Nanobody variants against L-rhamnose mutarotase

The target is L-rhamnose mutarotase: MQRVCFLLKVRRDRIAEYRERHAAVWPEMCEALSATGWHNYSLFLRDDGLLVGYLETEDFAAARSGMEATEVNARWQAEMGPLFESLDGDRPDEAMKPLTEVFHLA

The starting nanobody, numbered sequentially along its chain, is: EVQLVESGGGLVQPGRSLTLSCAASGSTFSTGLVGWYRQAPGKQRELVAAISASNIVYADSVKGRFTISRDNAKNSIYLQMNSLRPEDTALYYCARDGGIIFGMKYWGQGTQVTVSS

Computed backbone of the complex, before any changes:
């Protein structure tokens, strides 16, 4: 089981819309996440728009590939696109970069 | 550093066509979701079209008129815009995702498209 944590930035002026959309995530989206191996998936939002994602999965590469192949994810991400902005200090990368885990207590 | 550069905007008459291009550096378009968004004055930025390895999404307002495509060898995406209307006037942005279900993380500076007589 892998633990994965990542960061994104929601635009300050779109935080209320972001919260509203995530209070009613499409059931089809939730089904796709579960079916592709996303477990204990949580999104935490700081009031300046910093977004922290956490999940557990057997194989993050496979979970990511599975979701990327779904039509529902393409629709969801395309709709959510305008709510985000670039995160300061991001480095060039072809793929999402999870944070490094530096401590775990079981 | 990821950099997305749009080009191909301009002033065109209604009913004509225009092709937008977006080239990436520091990142590749071969994976993830990439697409085009637009923002007209006084309006919020909205989806135009997006493409992933397996899927293409269009806004209802452009279906049948606009076509998104990807050329992995040139690390570029394109938007072919046919039958342009005055309501298509906007600043067009190229964007790419930062990961699954997280939305678009990287944005270009935009290229202006103006449709008027």
């Amino acid at each position: 089981m892998q633990r994965v944590c990542f960061l994104l930035k929601v635009r300050r002026d779109r935080i209320a819309e972001y919260r509203e959309r995530h209070a009613a995530v499409w059931p089809e989206m939730c089904e796709a996440l579960s079916a592709t191996g996303w477990h204990n998936y949580s999104l935490f939002l700081r009031d300046d728009g910093l977004l922290v994602g956490y999940l557990e999965t057997e194989d993050f590469a496979a979970a990511r590939s599975g979701m990327e192949a779904t039509e529902v994810n393409a629709r969801w991400q395309a709709e959510m696109g305008p709510l985000f902005e670039s995160l300061d200090g991001d480095r060039p990368d072809e793929a999402m970069k999870p944070l490094t885990e530096v401590f775990h207590l079981a | 550093e990821v950099q997305l550069v749009e080009s191909g905007g301009g002033l065109v008459q209604p009913g004509r066509s225009l092709t937008l291009s977006c080239a990436a550096s520091g990142s590749t378009f071969s994976t993830g979701l990439v697409g085009w968004y637009r923002q007209a004055p006084g309006k919020q930025r909205e989806l135009v079209a997006a493409i992933s390895a397996s899927n293409i999404v269009y806004a209802d307002s452009v279906k049948g008129r606009f076509t998104i495509s990807r050329d992995n060898a040139k690390n570029s995406i394109y938007l072919q815009m046919n039958s342009l209307r005055p309501e298509d006037t906007a600043l067009y942005y190229c964007a790419r995702d930062g990961g699954i279900i997280f939305g678009m993380k990287y944005w270009g500076q935009g290229t202006q498209v103006t449709v008027s007589s």

All structures and binding outcomes here are computer predictions, not measurements.

True or false: relative to the starting nanobody, S52L is predicted to favor binding. True. In CDR2, Ser52 only grazes the target's Glu68, whereas Leu52 rests against both Glu68 and Ala74. The larger nonpolar side chain probably covers this helical surface better, outweighing losses elsewhere that include a salt bridge from binder Lys105 to target Asp90. This variant becomes the template, the design on which further replacements are made.

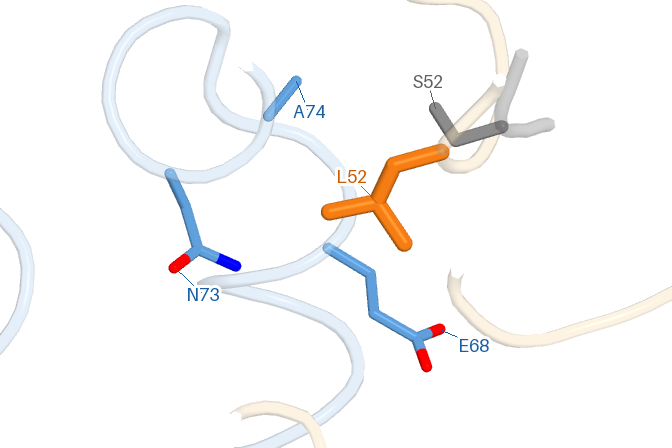
S52L beside target Glu68, Asn73 and Ala74, with the old side chain gray, the new one orange and target residues blue. These views use one predicted model apiece and draw its polar contacts as dashes; the text counts only contacts that most of the models share.

Is I100N with M104P, both in CDR3, a gain, a loss or a wash? A predicted gain. Ile100 hardly reaches the target's Phe60, while Asn100 hydrogen-bonds to the backbone of target Ala95 and touches Met96. Met104 lies against target Gly81, while Pro104 nestles among Phe84, Glu85, Ser86, Pro92 and Ala95. The nanobody shifts, bringing its Ile101 and Phe102 onto target Met96. Proline may stiffen the loop in a shape that fits, but this variant cannot divide the credit. Both replacements join the template.

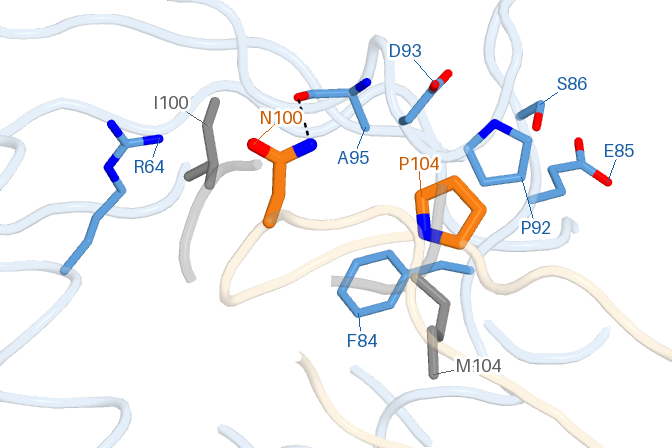
I100N and M104P, with target Phe84, Glu85, Ser86, Pro92 and Ala95.

Is V57A expected to be deleterious to binding? Yes, severely. Val57 in CDR2 sits against the target's helical Ala74 and Arg75. With alanine, the complex cannot be modelled reliably, so there are no new contacts to compare. Valine's branched side chain may supply packing that a lone methyl group cannot.

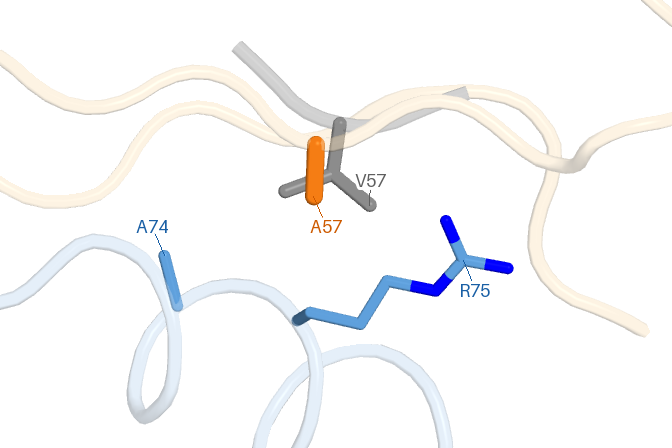
V57A beside target Ala74 and Arg75.

True or false: F102R improves on the template's predicted binding. False; it is strongly disfavored. Phe102 in CDR3 contacts the target's Met29, Trp38, Gln77 and Met96. Arg102 instead lies against target Leu8 and Phe84 and hydrogen-bonds to Tyr41, while binder Asn100 loses its hold on target Ala95 and Met96. A charged side chain seems a poor substitute for a ring in a largely hydrophobic pocket.

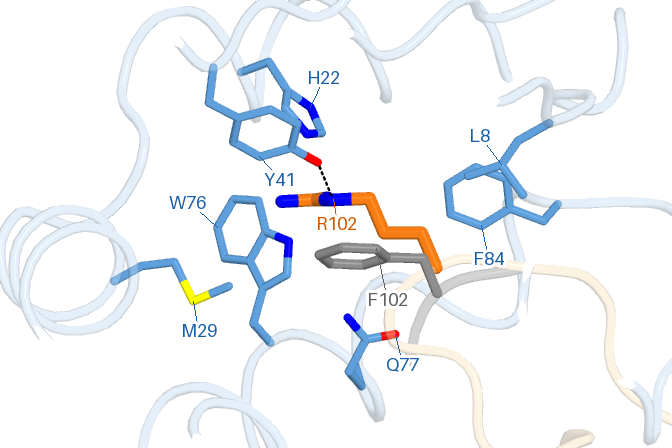
F102R among target Leu8, Met29, Tyr41, Gln77 and Phe84.

A quick check on G103K with P104L: gain, loss or wash? A large computed loss. Gly103 in CDR3 only brushes the target's Leu8, Gly81 and Phe84, and Lys103 makes fuller contact with Leu8 and Phe84. Leu104, however, trades proline's broad patch for target Gly81 and Pro82. The nanobody moves, and its Asn100 loses the bond to target Ala95. Either replacement could be upsetting the loop.

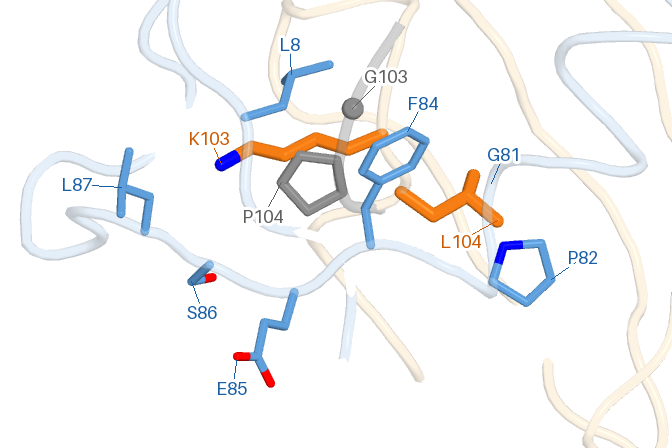
G103K and P104L, with target Leu8, Gly81, Pro82 and Phe84.

Does F102M harm predicted binding? Yes, greatly. Met102 touches the target's Leu8 and Phe84 in place of the pocket formed by Met29, Trp38 and Met96, and binder Ile101 parts from target Arg64. Since methionine is also nonpolar, hydrophobicity alone appears insufficient here.

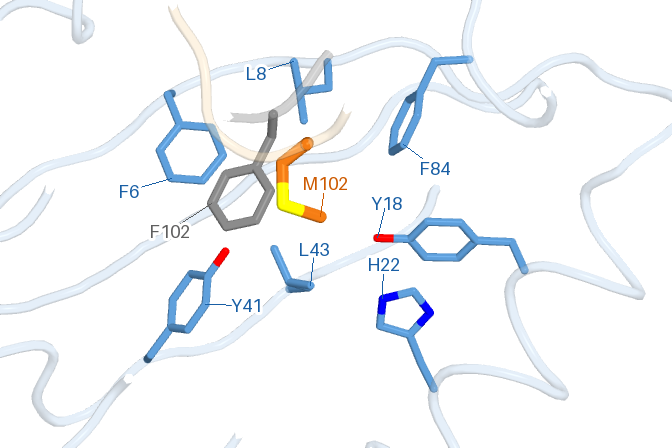
F102M with target Phe6, Leu8, Tyr41 and Phe84.

True or false: N55Y with K105G should favor binding. False; the prediction is far worse. Asn55 in CDR2 contacts the target's Glu71 and Ala74. Tyr55 keeps both, adds Ala69 and Thr70, and hydrogen-bonds to the Ala69 backbone. In CDR3, Gly105 gives up lysine's contact with target Gly81 and scarcely reaches Ser86, while binder Pro104 loses target Phe84, Ser86 and Pro92. A loop loosened by glycine might outweigh the tyrosine's additions, though neither replacement is tested alone.

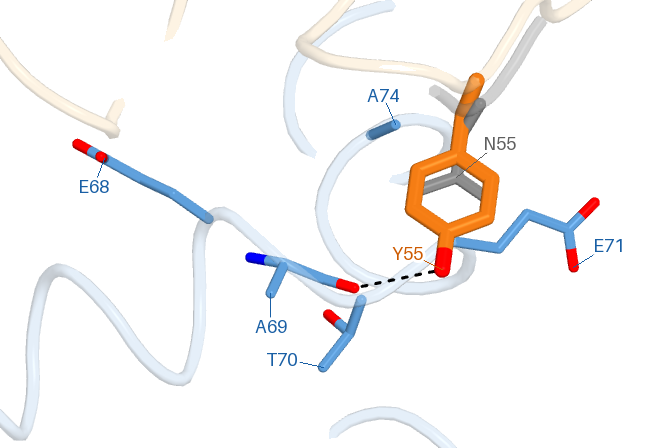
N55Y beside target Ala69, Thr70, Glu71 and Ala74.

Does F102L come out as a gain, a loss or a wash? A heavy loss in modelled binding. Of phenylalanine's partners on the target, Leu102 keeps only Gln77, and binder Asn100 comes away from target Ala95 and Met96. Leucine presumably lacks the reach and flat face needed to span the pocket.

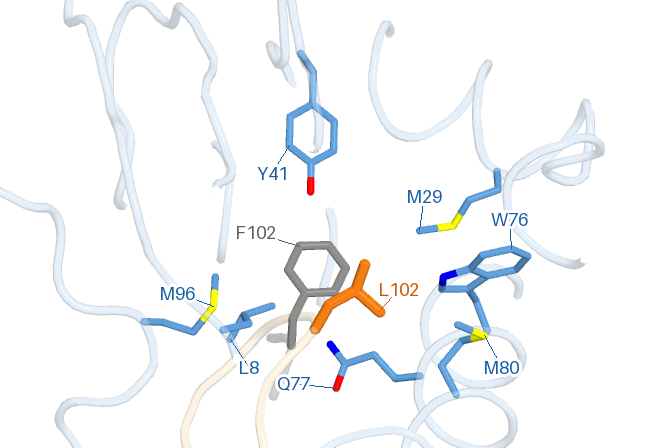
F102L among target Met29, Trp76, Gln77 and Met96.

Is F102V deleterious? Yes, it is predicted to bind far less well. Val102 leaves phenylalanine's pocket for the target's Leu8 and Phe84. Binder Asn100 gains a hydrogen bond from its backbone to target Gln77 but loses the one to Ala95. Arginine, methionine, leucine and valine all miss target Met29 and Trp38, which suggests that the aromatic ring is what fits there.

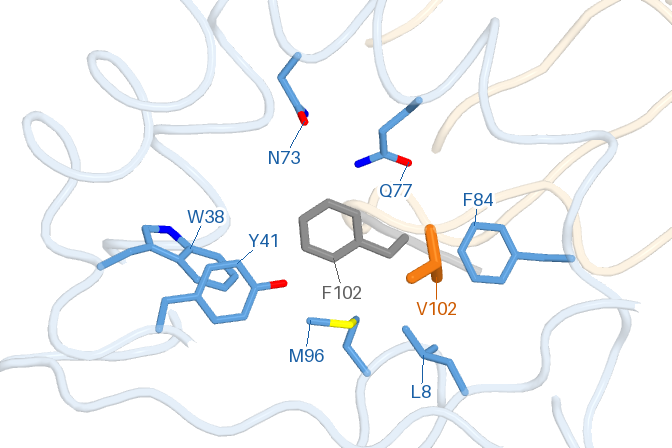
F102V with target Leu8, Trp38, Gln77, Phe84 and Met96.

True or false: L33V with N100R strengthens computed binding. False; it weakens it sharply. In CDR1, Leu33 touches the target's Gln77 and Ala78, and the shorter Val33 reaches only Gln77. Arg100 stays against target Met96 and swaps the Ala95 hydrogen bond for a salt bridge with Asp90, while binder Pro104 loses target Phe84 and Glu85. The new charge pair apparently cannot repay these losses, whichever replacement causes them.

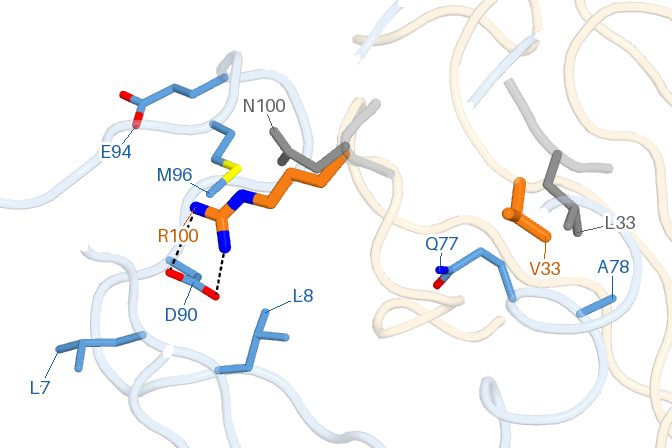
L33V and N100R, with target Gln77, Ala78, Asp90 and Met96.

Gain, loss or wash for P104Y? A predicted loss. Tyr104 leaves proline's patch to lie against the target's Gly81 and Pro82, making a backbone-to-backbone hydrogen bond with Gly81. The nanobody repositions, and its Leu33 and Tyr37 lose packing against target Ala78. The bulky ring seems to be accommodated at a cost to other parts of the interface.

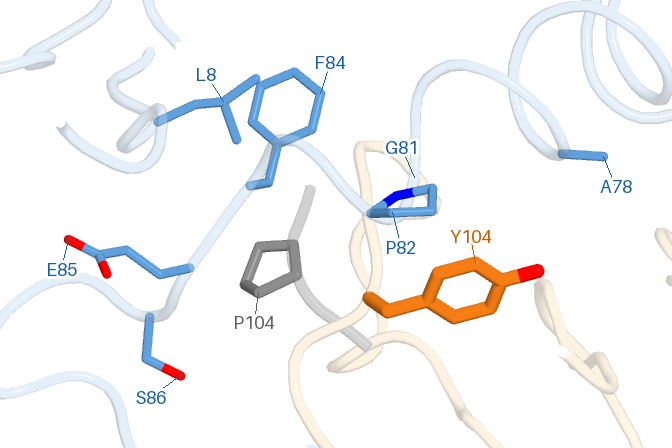
P104Y with target Ala78, Gly81, Pro82 and Phe84.

Is K105F detrimental to predicted binding? No; it is highly advantageous. Lys105 and Phe105 both rest on the target's Gly81, so the direct contacts do not explain the size of the gain. Elsewhere, binder Asp97 and the backbone of Asn100 gain hydrogen bonds to target Gln77, hinting at a better-seated CDR3. This comes despite Asp97 nearing the like-charged target Glu68 and some lost packing on target Met96 and Ser86. Phe105 enters the template.

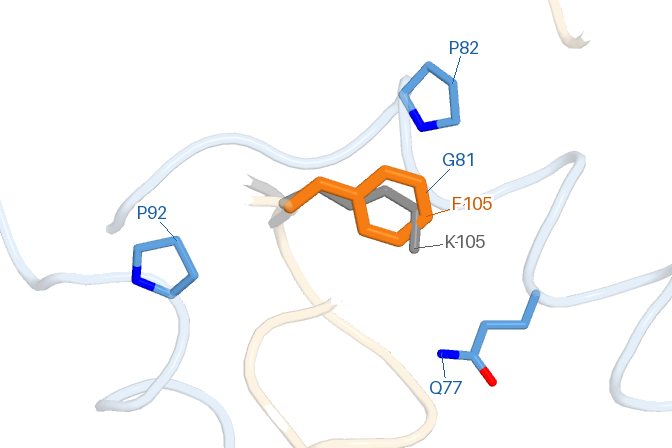
K105F beside target Gln77, Gly81, Pro82 and Pro92.

True or false: relative to this template, P104G is expected to favor binding. False; it disfavors it by a wide margin. Pro104 contacts the target's Phe84, Glu85, Pro92 and Ala95, whereas Gly104 merely skims Phe84 and Pro92. The hydrogen bonds from binder Asp97 and Asn100 to target Gln77 also disappear. With both tyrosine and glycine faring worse, proline's compact ring and restricted backbone probably matter more than size as such.

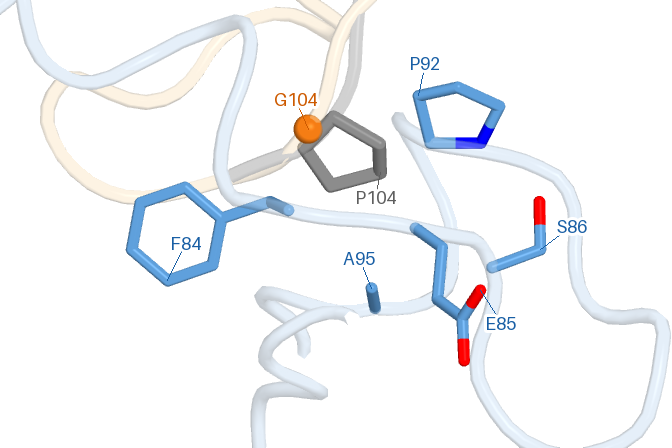
P104G with target Phe84, Glu85, Pro92 and Ala95.

Is pairing N100F with P104G a gain, a loss or a wash? A large predicted loss. Phe100 exchanges asparagine's hydrogen bonds for nonpolar contact with the target's Phe6, Phe60 and Pro98, still touching Met96. Gly104 again makes only glancing contacts where proline sits snugly. Because P104G is very damaging alone, this shows only that Phe100 does not rescue it.

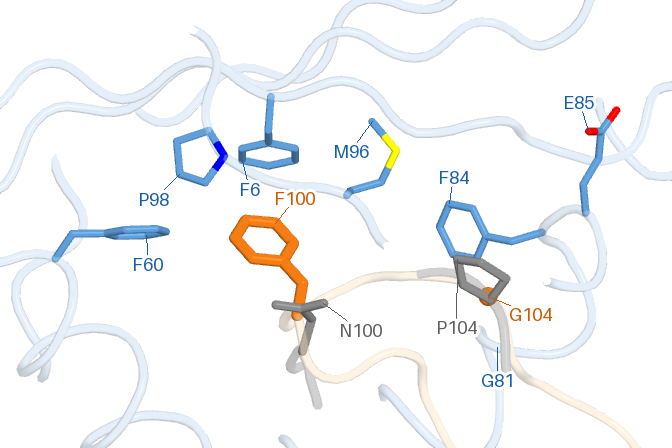
N100F and P104G, with target Phe6, Phe60, Phe84, Met96 and Pro98.

Is G103R with F105L deleterious? Yes, computed binding falls steeply. Where Gly103 makes little contact, Arg103 hydrogen-bonds to the backbones of target Arg91 and Glu94 and touches Met96. Leu105 keeps phenylalanine's contact with target Gly81 and adds Pro82. Yet binder Asp97 and Asn100 lose their bonds to target Gln77, so the added contacts may come at the price of the loop's fit. The blame cannot be placed on either replacement alone.

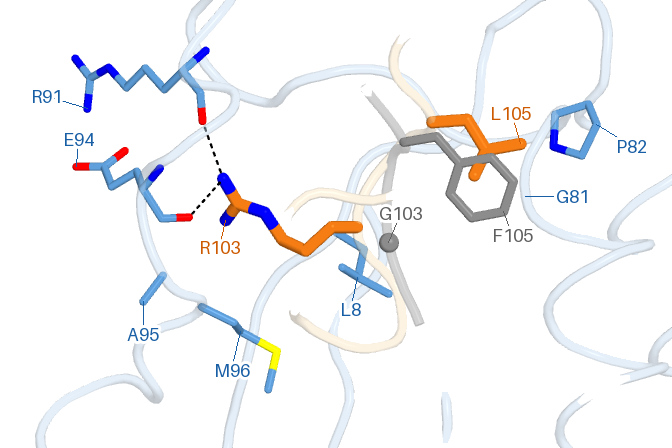
G103R and F105L, with target Gly81, Pro82, Arg91, Glu94 and Met96.

True or false: N100Q with G103Y is predicted to help binding. False; it hurts greatly. Gln100, one methylene longer than asparagine, hydrogen-bonds to the target's Arg64 instead of Gln77 and Ala95. Tyr103, unlike glycine, lies against target Ala95 and Met96, the former partners of binder Asn100. The tyrosine may be crowding position 100 out of its site, or glutamine may simply fit it poorly.

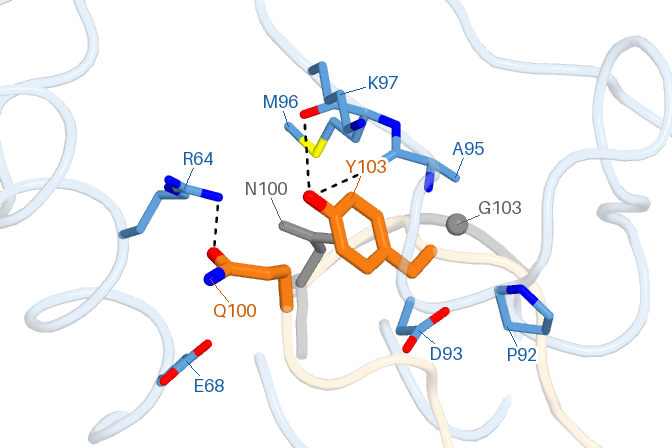
N100Q and G103Y, with target Arg64, Ala95 and Met96.

The best design overall carries S52L, I100N, M104P and K105F, and is predicted to bind far better than the start, with a confidently modelled interface. Its sequence is: EVQLVESGGGLVQPGRSLTLSCAASGSTFSTGLVGWYRQAPGKQRELVAAILASNIVYADSVKGRFTISRDNAKNSIYLQMNSLRPEDTALYYCARDGGNIFGPFYWGQGTQVTVSS

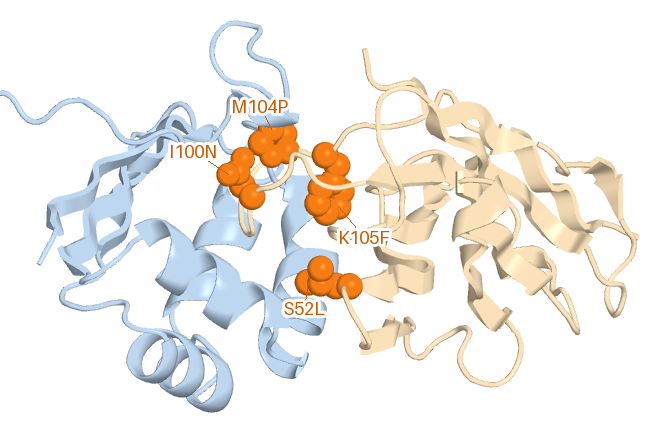
The whole final complex, with the target pale blue, the binder pale orange and side chains that differ from the start as orange spheres.

The predictions favor a binder whose CDR3 carries the interface with a particular shape: phenylalanine at 102 against the target's Met29, Trp38 and Met96, proline at 104 against its Phe84, Glu85, Pro92 and Ala95, and phenylalanine rather than lysine at 105 over its Gly81. They also favor asparagine at 100, hydrogen-bonded to target Gln77 and Ala95, and glycine at 103, although the evidence for these two comes only from paired replacements. In CDR2, they prefer the nonpolar bulk of Leu52 and Val57 on the helical surface around target Ala74.

They argue against nonaromatic residues at binder position 102, giving up proline at 104, and trimming Val57. New hydrogen bonds or salt bridges do not appear worth having when they cost CDR3 its existing fit.